Editing a minibinder against a topoisomerase C-terminal repeat protein

The target is a topoisomerase C-terminal repeat-containing protein from Arsenophonus sp., possibly a single domain of it. Its binding site consists mostly of strands and loops, with aromatic side chains set among lysines.

Target sequence: IGQNLKIDTATTHQTGSAMCCPNCDKALLDKPKLVVCEAQCGFKIWKTVCEKTLTTKQVETLVKKGKTGIIKGFKSKAGKNFDAALILKDKTTGAIKFEFENNREIT

The starting design is a helical minibinder of 94 residues: PSMRELKRMARRRERAIRRLRSRTSPTALREIRRNLERAITLIQMTMSMILREPNNRELERLIHFLNYQYADLSMMRVRLMAILAARAAAANNQ

In silico complex, binder last:
Amino acid sequence: IGQNLKIDTATTHQTGSAMCCPNCDKALLDKPKLVVCEAQCGFKIWKTVCEKTLTTKQVETLVKKGKTGIIKGFKSKAGKNFDAALILKDKTTGAIKFEFENNREIT
Amino acid sequence: PSMRELKRMARRRERAIRRLRSRTSPTALREIRRNLERAITLIQMTMSMILREPNNRELERLIHFLNYQYADLSMMRVRLMAILAARAAAANNQ
């Protein structure tokens, strides 16, 4: 009993990610193109958004806090650069939205 | 709505927003705003539907396309709201 932490570590092999699905609390699997709930509940985060590939840290922040800081270097369809924060809009699907800091780059 | 319809809708909204100038009438601005909000809502609903489907290459491509459209329309909405705010301020000072 006094070795519960060691026994739990040795006996319980935790291979899940450090992130939990915000929809169902199961582990999230970190795949090359997306992060997806292991339970296949429907939650997923595609890592590439507007030609910007999100870092693991950015995905973790989005999942855990529901919002990132400003991410630089997104590209619009017209090829113009823009910066924005991402917000987790829907915890059941992983749908995101952009939050813009300022209108200075409107053309 | 099909992919082609979504693309066509986005291009029409983008062209309308580019024509926004100080001389665009208030009635035209309200119509553009309404259509823009409807387009954004439709894209968000479409993305939510697609994200519930099992992953595949077609859905991956569609999500990336819809993220582009959503970003473009969202930037247009920010610009439109800035124009409306500037006009309201100018009208009150004139």

The binder's third helix runs across target Trp46, Val49, Phe82, Phe98 and Phe100, while its second helix meets target Lys44, Lys89 and Thr93. All structures and outcomes here come from computation, not from experiment. Each mutant is made from, and compared with, the best design so far, called the current lead.

The first edit, E60Q, pushes predicted binding downward. Binder Glu60, in the third helix, rests against target Trp46 and forms a salt bridge with target Lys33. Glutamine is similar in size but neutral, and the mutant cannot be placed reliably on the target, which suggests that the charge matters.

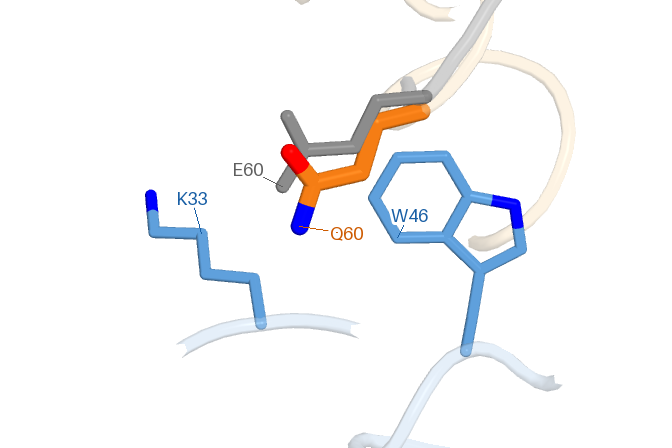
E60Q near target Lys33 and Trp46, with the old side chain gray, the new one orange and target residues blue. Each close-up shows one of several predicted models, with close polar atoms joined by dashes; only those that persist from model to model count as bonds in the text.

The next edit is L51E, and the outcome is a steep decline in predicted binding. Binder Leu51, in the second helix, contacts target Lys44, Thr93 and Ala95, and its backbone hydrogen-bonds to that lysine. Glutamate yields no dependable pose, perhaps because a charge is costly to bury here.

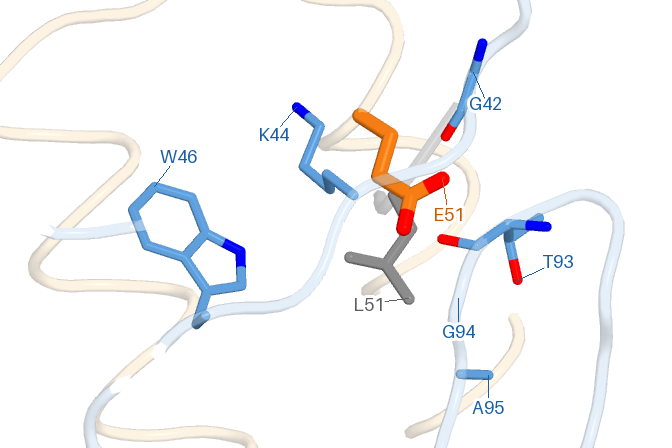
L51E beside target Lys44, Thr93 and Ala95.

With R52Q, modelled engagement is reduced relative to the current lead. Arginine at the end of the binder's second helix lies against target Thr93, whereas glutamine only grazes it. The shorter side chain probably gives up useful packing.

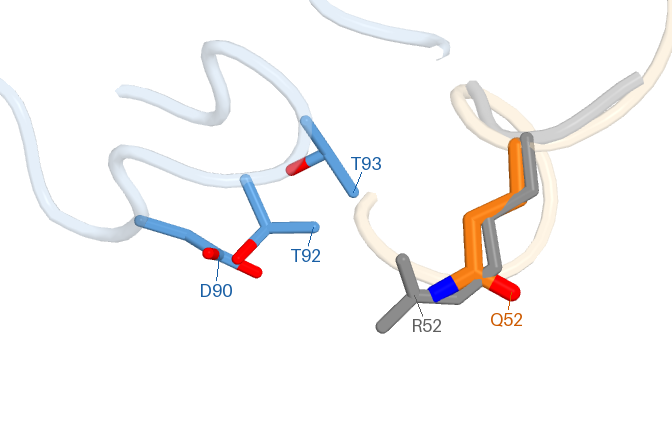
R52Q near target Asp90, Thr92 and Thr93.

For A39V, the prediction is greatly improved binding. Neither alanine nor valine at this second-helix position touches the target steadily, but the pose shifts. Binder Met47 gains contact with target Trp46 and Thr93, and binder Ile50 with target Lys44. Meanwhile, binder Gln44 loses its packing against target Lys89, and binder Leu51 loses its packing and hydrogen bond with target Lys44. The bulkier valine may act indirectly, by changing how the helices sit together. This mutant becomes the current lead.

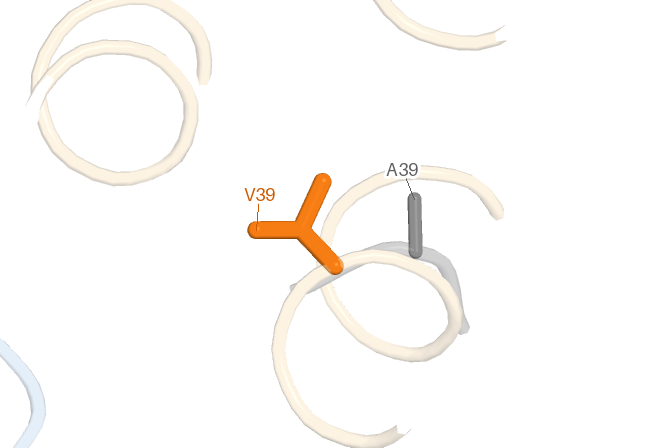
A39V, with the old binder laid onto the new pose and no target residue close enough to draw.

The computed effect of F65Y on binding is about neutral. Both rings at this third-helix position merely brush target Lys77, so the added hydroxyl seems to have little to do. The current lead keeps phenylalanine.

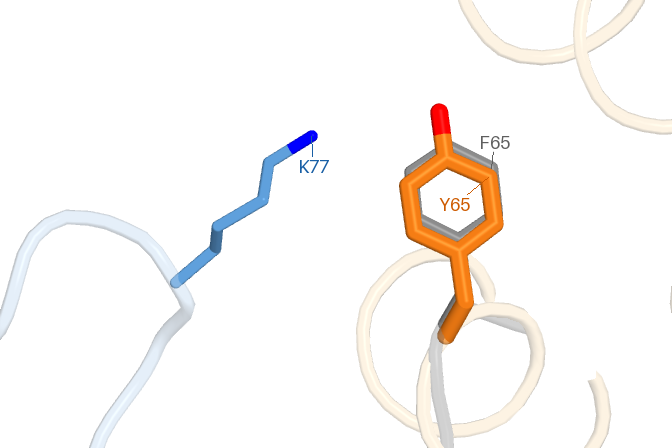
F65Y beside target Lys77.

The verdict on N67S is much worse predicted binding. Binder Asn67 sits against target Val49, and the serine mutant has no trustworthy pose. Serine may be too short to reach across from the third helix.

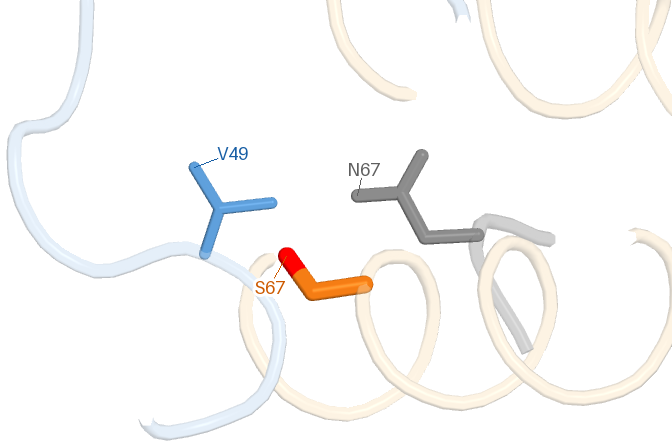
N67S beside target Val49.

L51V pushes predicted binding upward. In the shifted pose, binder Leu51 only skims target Gln40, Cys41 and Gly42, whereas valine settles against Gly42. A compact nonpolar group plausibly suits the backbone that glycine leaves exposed. The current lead now carries A39V and L51V.

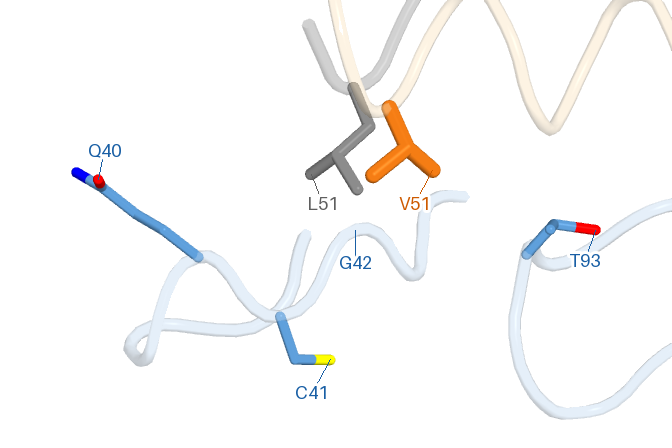
L51V near target Gln40, Cys41, Gly42 and Thr93.

The binder next receives S74V, and predicted binding declines sharply. Serine and valine both meet target Phe100 from the third helix, so the contacts do not explain the result. A branched side chain might fit poorly so near the ring.

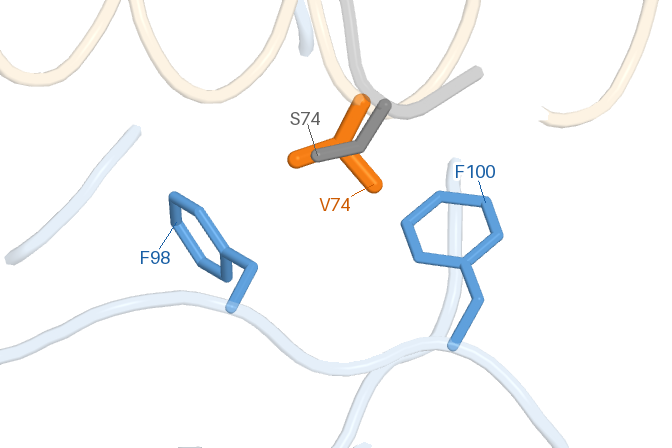
S74V beside target Phe98 and Phe100.

With V51W, expected engagement falls below that of the current lead. Tryptophan keeps the contact with target Gly42 and adds Cys41, but binder Met47 loses target Ala95. The large ring may disturb neighboring packing that valine leaves intact.

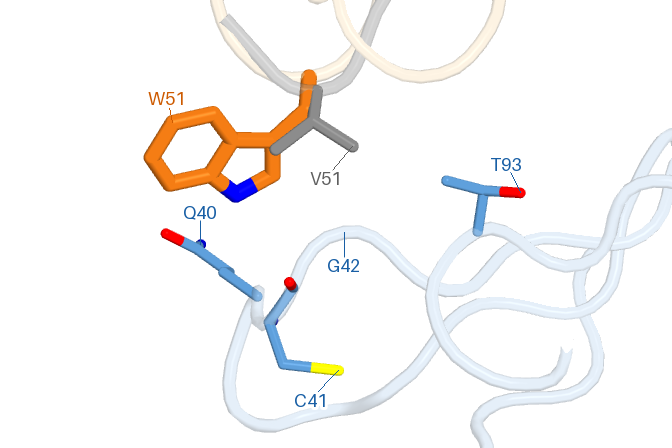
V51W near target Gln40, Cys41, Gly42 and Thr93.

For M81N, the prediction is greatly weakened binding. Binder Met81, in the third helix, has no consistent target contact, yet the mutant's placement becomes uncertain. Direct contacts offer no explanation, though asparagine is a poorer helix former and might unsettle the binder itself.

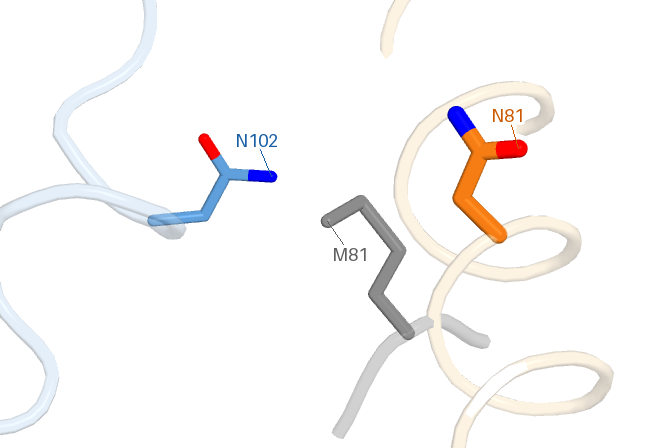
M81N near target Asn102.

The effect of F65H on modelled binding is roughly neutral. Histidine, like phenylalanine and tyrosine, hardly reaches target Lys77. A salt bridge from binder Glu14 to that lysine disappears without evident cost. The current lead is unchanged.

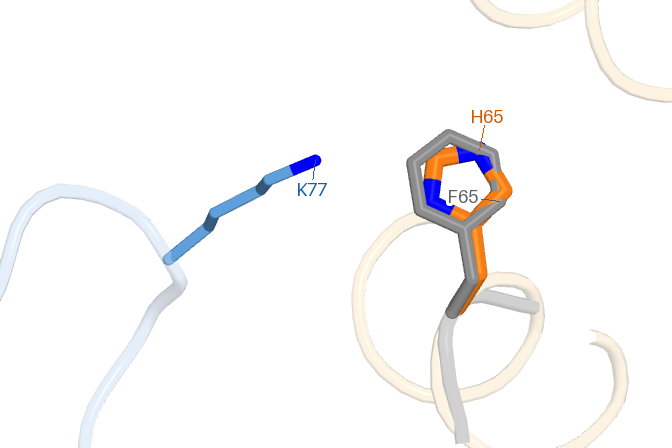
F65H beside target Lys77.

The verdict on A71G is far worse predicted binding. Binder Ala71, in the third helix, nestles against target Phe82 and Phe98, while glycine only grazes these rings and Cys50. Binder Ile40 also loses target Lys97, and binder Glu60 loses a hydrogen bond to target Trp46. Removing the methyl group probably leaves a gap and loosens the helix.

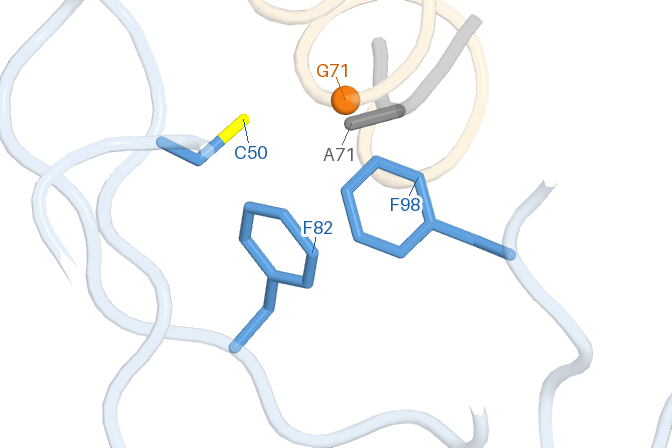
A71G near target Cys50, Phe82 and Phe98.

R77T pushes predicted binding far downward. Binder Arg77, in the third helix, scarcely meets target Asn103, whereas threonine packs against target Ile106. Elsewhere, binder Ile40 and Met47 lose target Lys97 and Ala95, respectively, and binder Glu60 loses its hydrogen bond to target Trp46. These losses appear to outweigh the local gain.

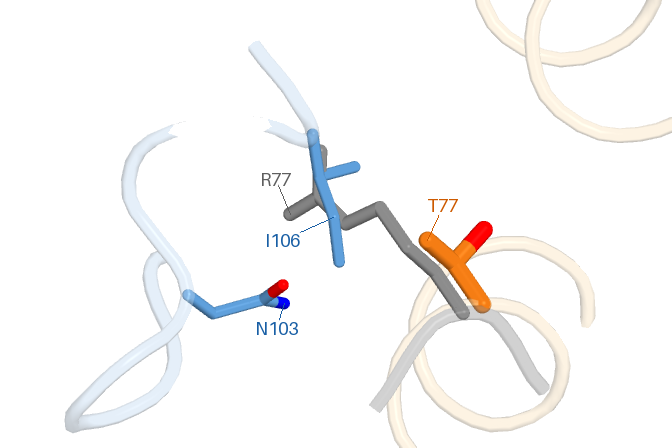
R77T near target Asn103 and Ile106.

The second helix receives Q44F, and the outcome is a large decline in computed binding. Glutamine lightly touches target Lys89, while phenylalanine lies against target Asp90. Binder Glu60 again loses its hydrogen bond to target Trp46. A nonpolar ring is probably a poor neighbor for aspartate, which prefers water or polar partners.

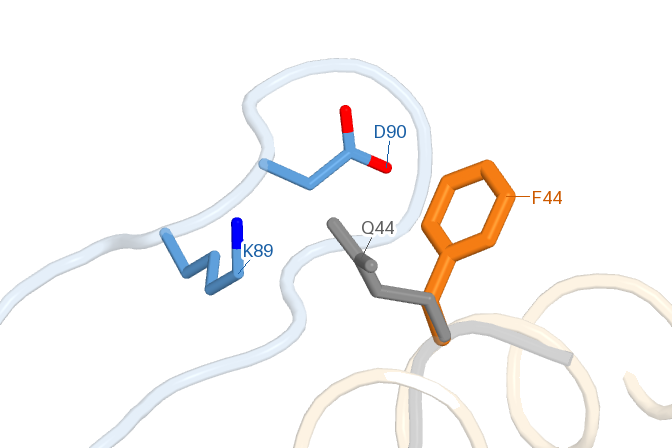
Q44F near target Lys89 and Asp90.

With Y68F, modelled engagement is reduced. Both rings contact target Cys50, Ser76 and Lys77 from the third helix, and binder Arg77 even gains a hydrogen bond to target Asn103, so these contacts leave the decline unexplained. The hydroxyl may matter, since tyrosine hydrogen-bonds to target Glu51 in the starting design, although that bond is not seen in the current lead.

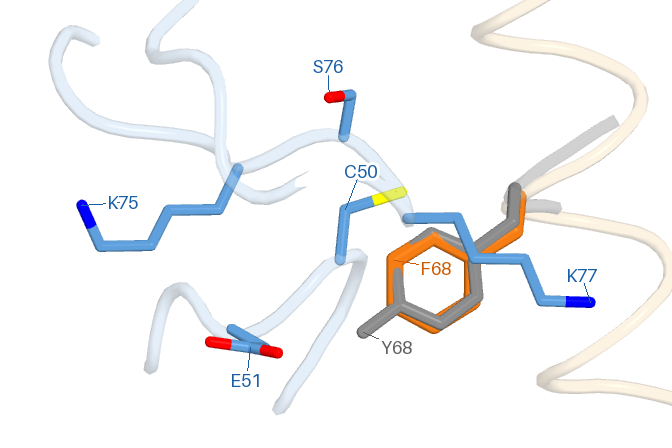
Y68F near target Cys50, Glu51, Ser76 and Lys77.

For S48D, the prediction is improved binding. Binder Ser48, in the second helix, only brushes target Thr93, but aspartate forms a salt bridge with target Lys44, and the pose shifts. Binder Glu37 gains a salt bridge with target Lys89, and binder Gln44 meets target Thr93. Binder Met47 trades target Thr93 and Ala95 for Lys44, while binder Ile40 leaves target Lys97. Better charge pairing likely explains the gain, and the edit is kept.

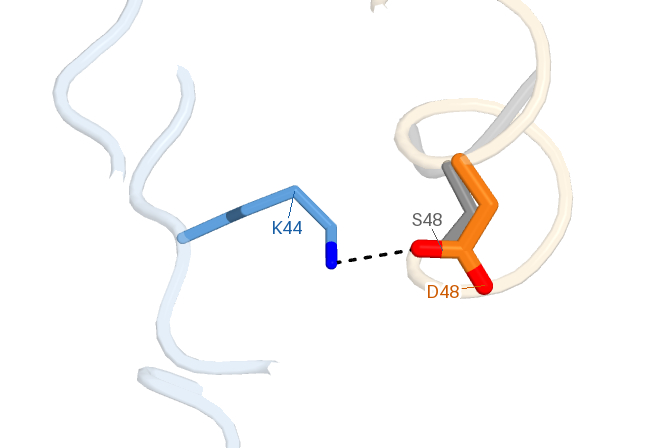
S48D beside target Lys44, with the old binder laid onto the new pose.

The best design overall combines A39V, S48D and L51V. Its interface is modelled with confidence, and it is predicted to bind far better than the start.

Final sequence: PSMRELKRMARRRERAIRRLRSRTSPTALREIRRNLERVITLIQMTMDMIVREPNNRELERLIHFLNYQYADLSMMRVRLMAILAARAAAANNQ

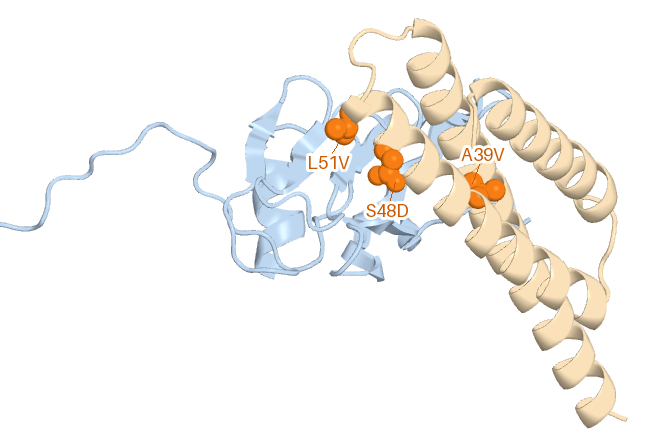
The whole final complex, with the target pale blue, the binder pale orange and the side chains from A39V, S48D and L51V as orange spheres.

The predictions favor a binder that lays a helix closely along this target's aromatic residues. Binder Ile63 and His64 cover target Trp46, helped by Met47 and Ile50 from the second helix. Binder Tyr70, Ala71, Ser74, Met75 and Val78 cover the target's phenylalanines. Fit seems important here, with alanine favored over glycine at 71 and serine over valine at 74. Binder Asn67 is preferred against target Val49, and binder Tyr68 keeps its hydroxyl, bonding again to target Glu51 in the final model.

Around this patch, the predictions favor acidic side chains facing lysines, especially binder Asp48 and Glu60 opposite target Lys44 and Lys33. They also favor valine at binder positions 39 and 51, while position 65 tolerates each ring tried. They disfavor glutamate or tryptophan at 51, phenylalanine at 44, and the shorter replacements tried for binder Arg52, Arg77 and Met81, a reminder that residues with little target contact are not always free to change.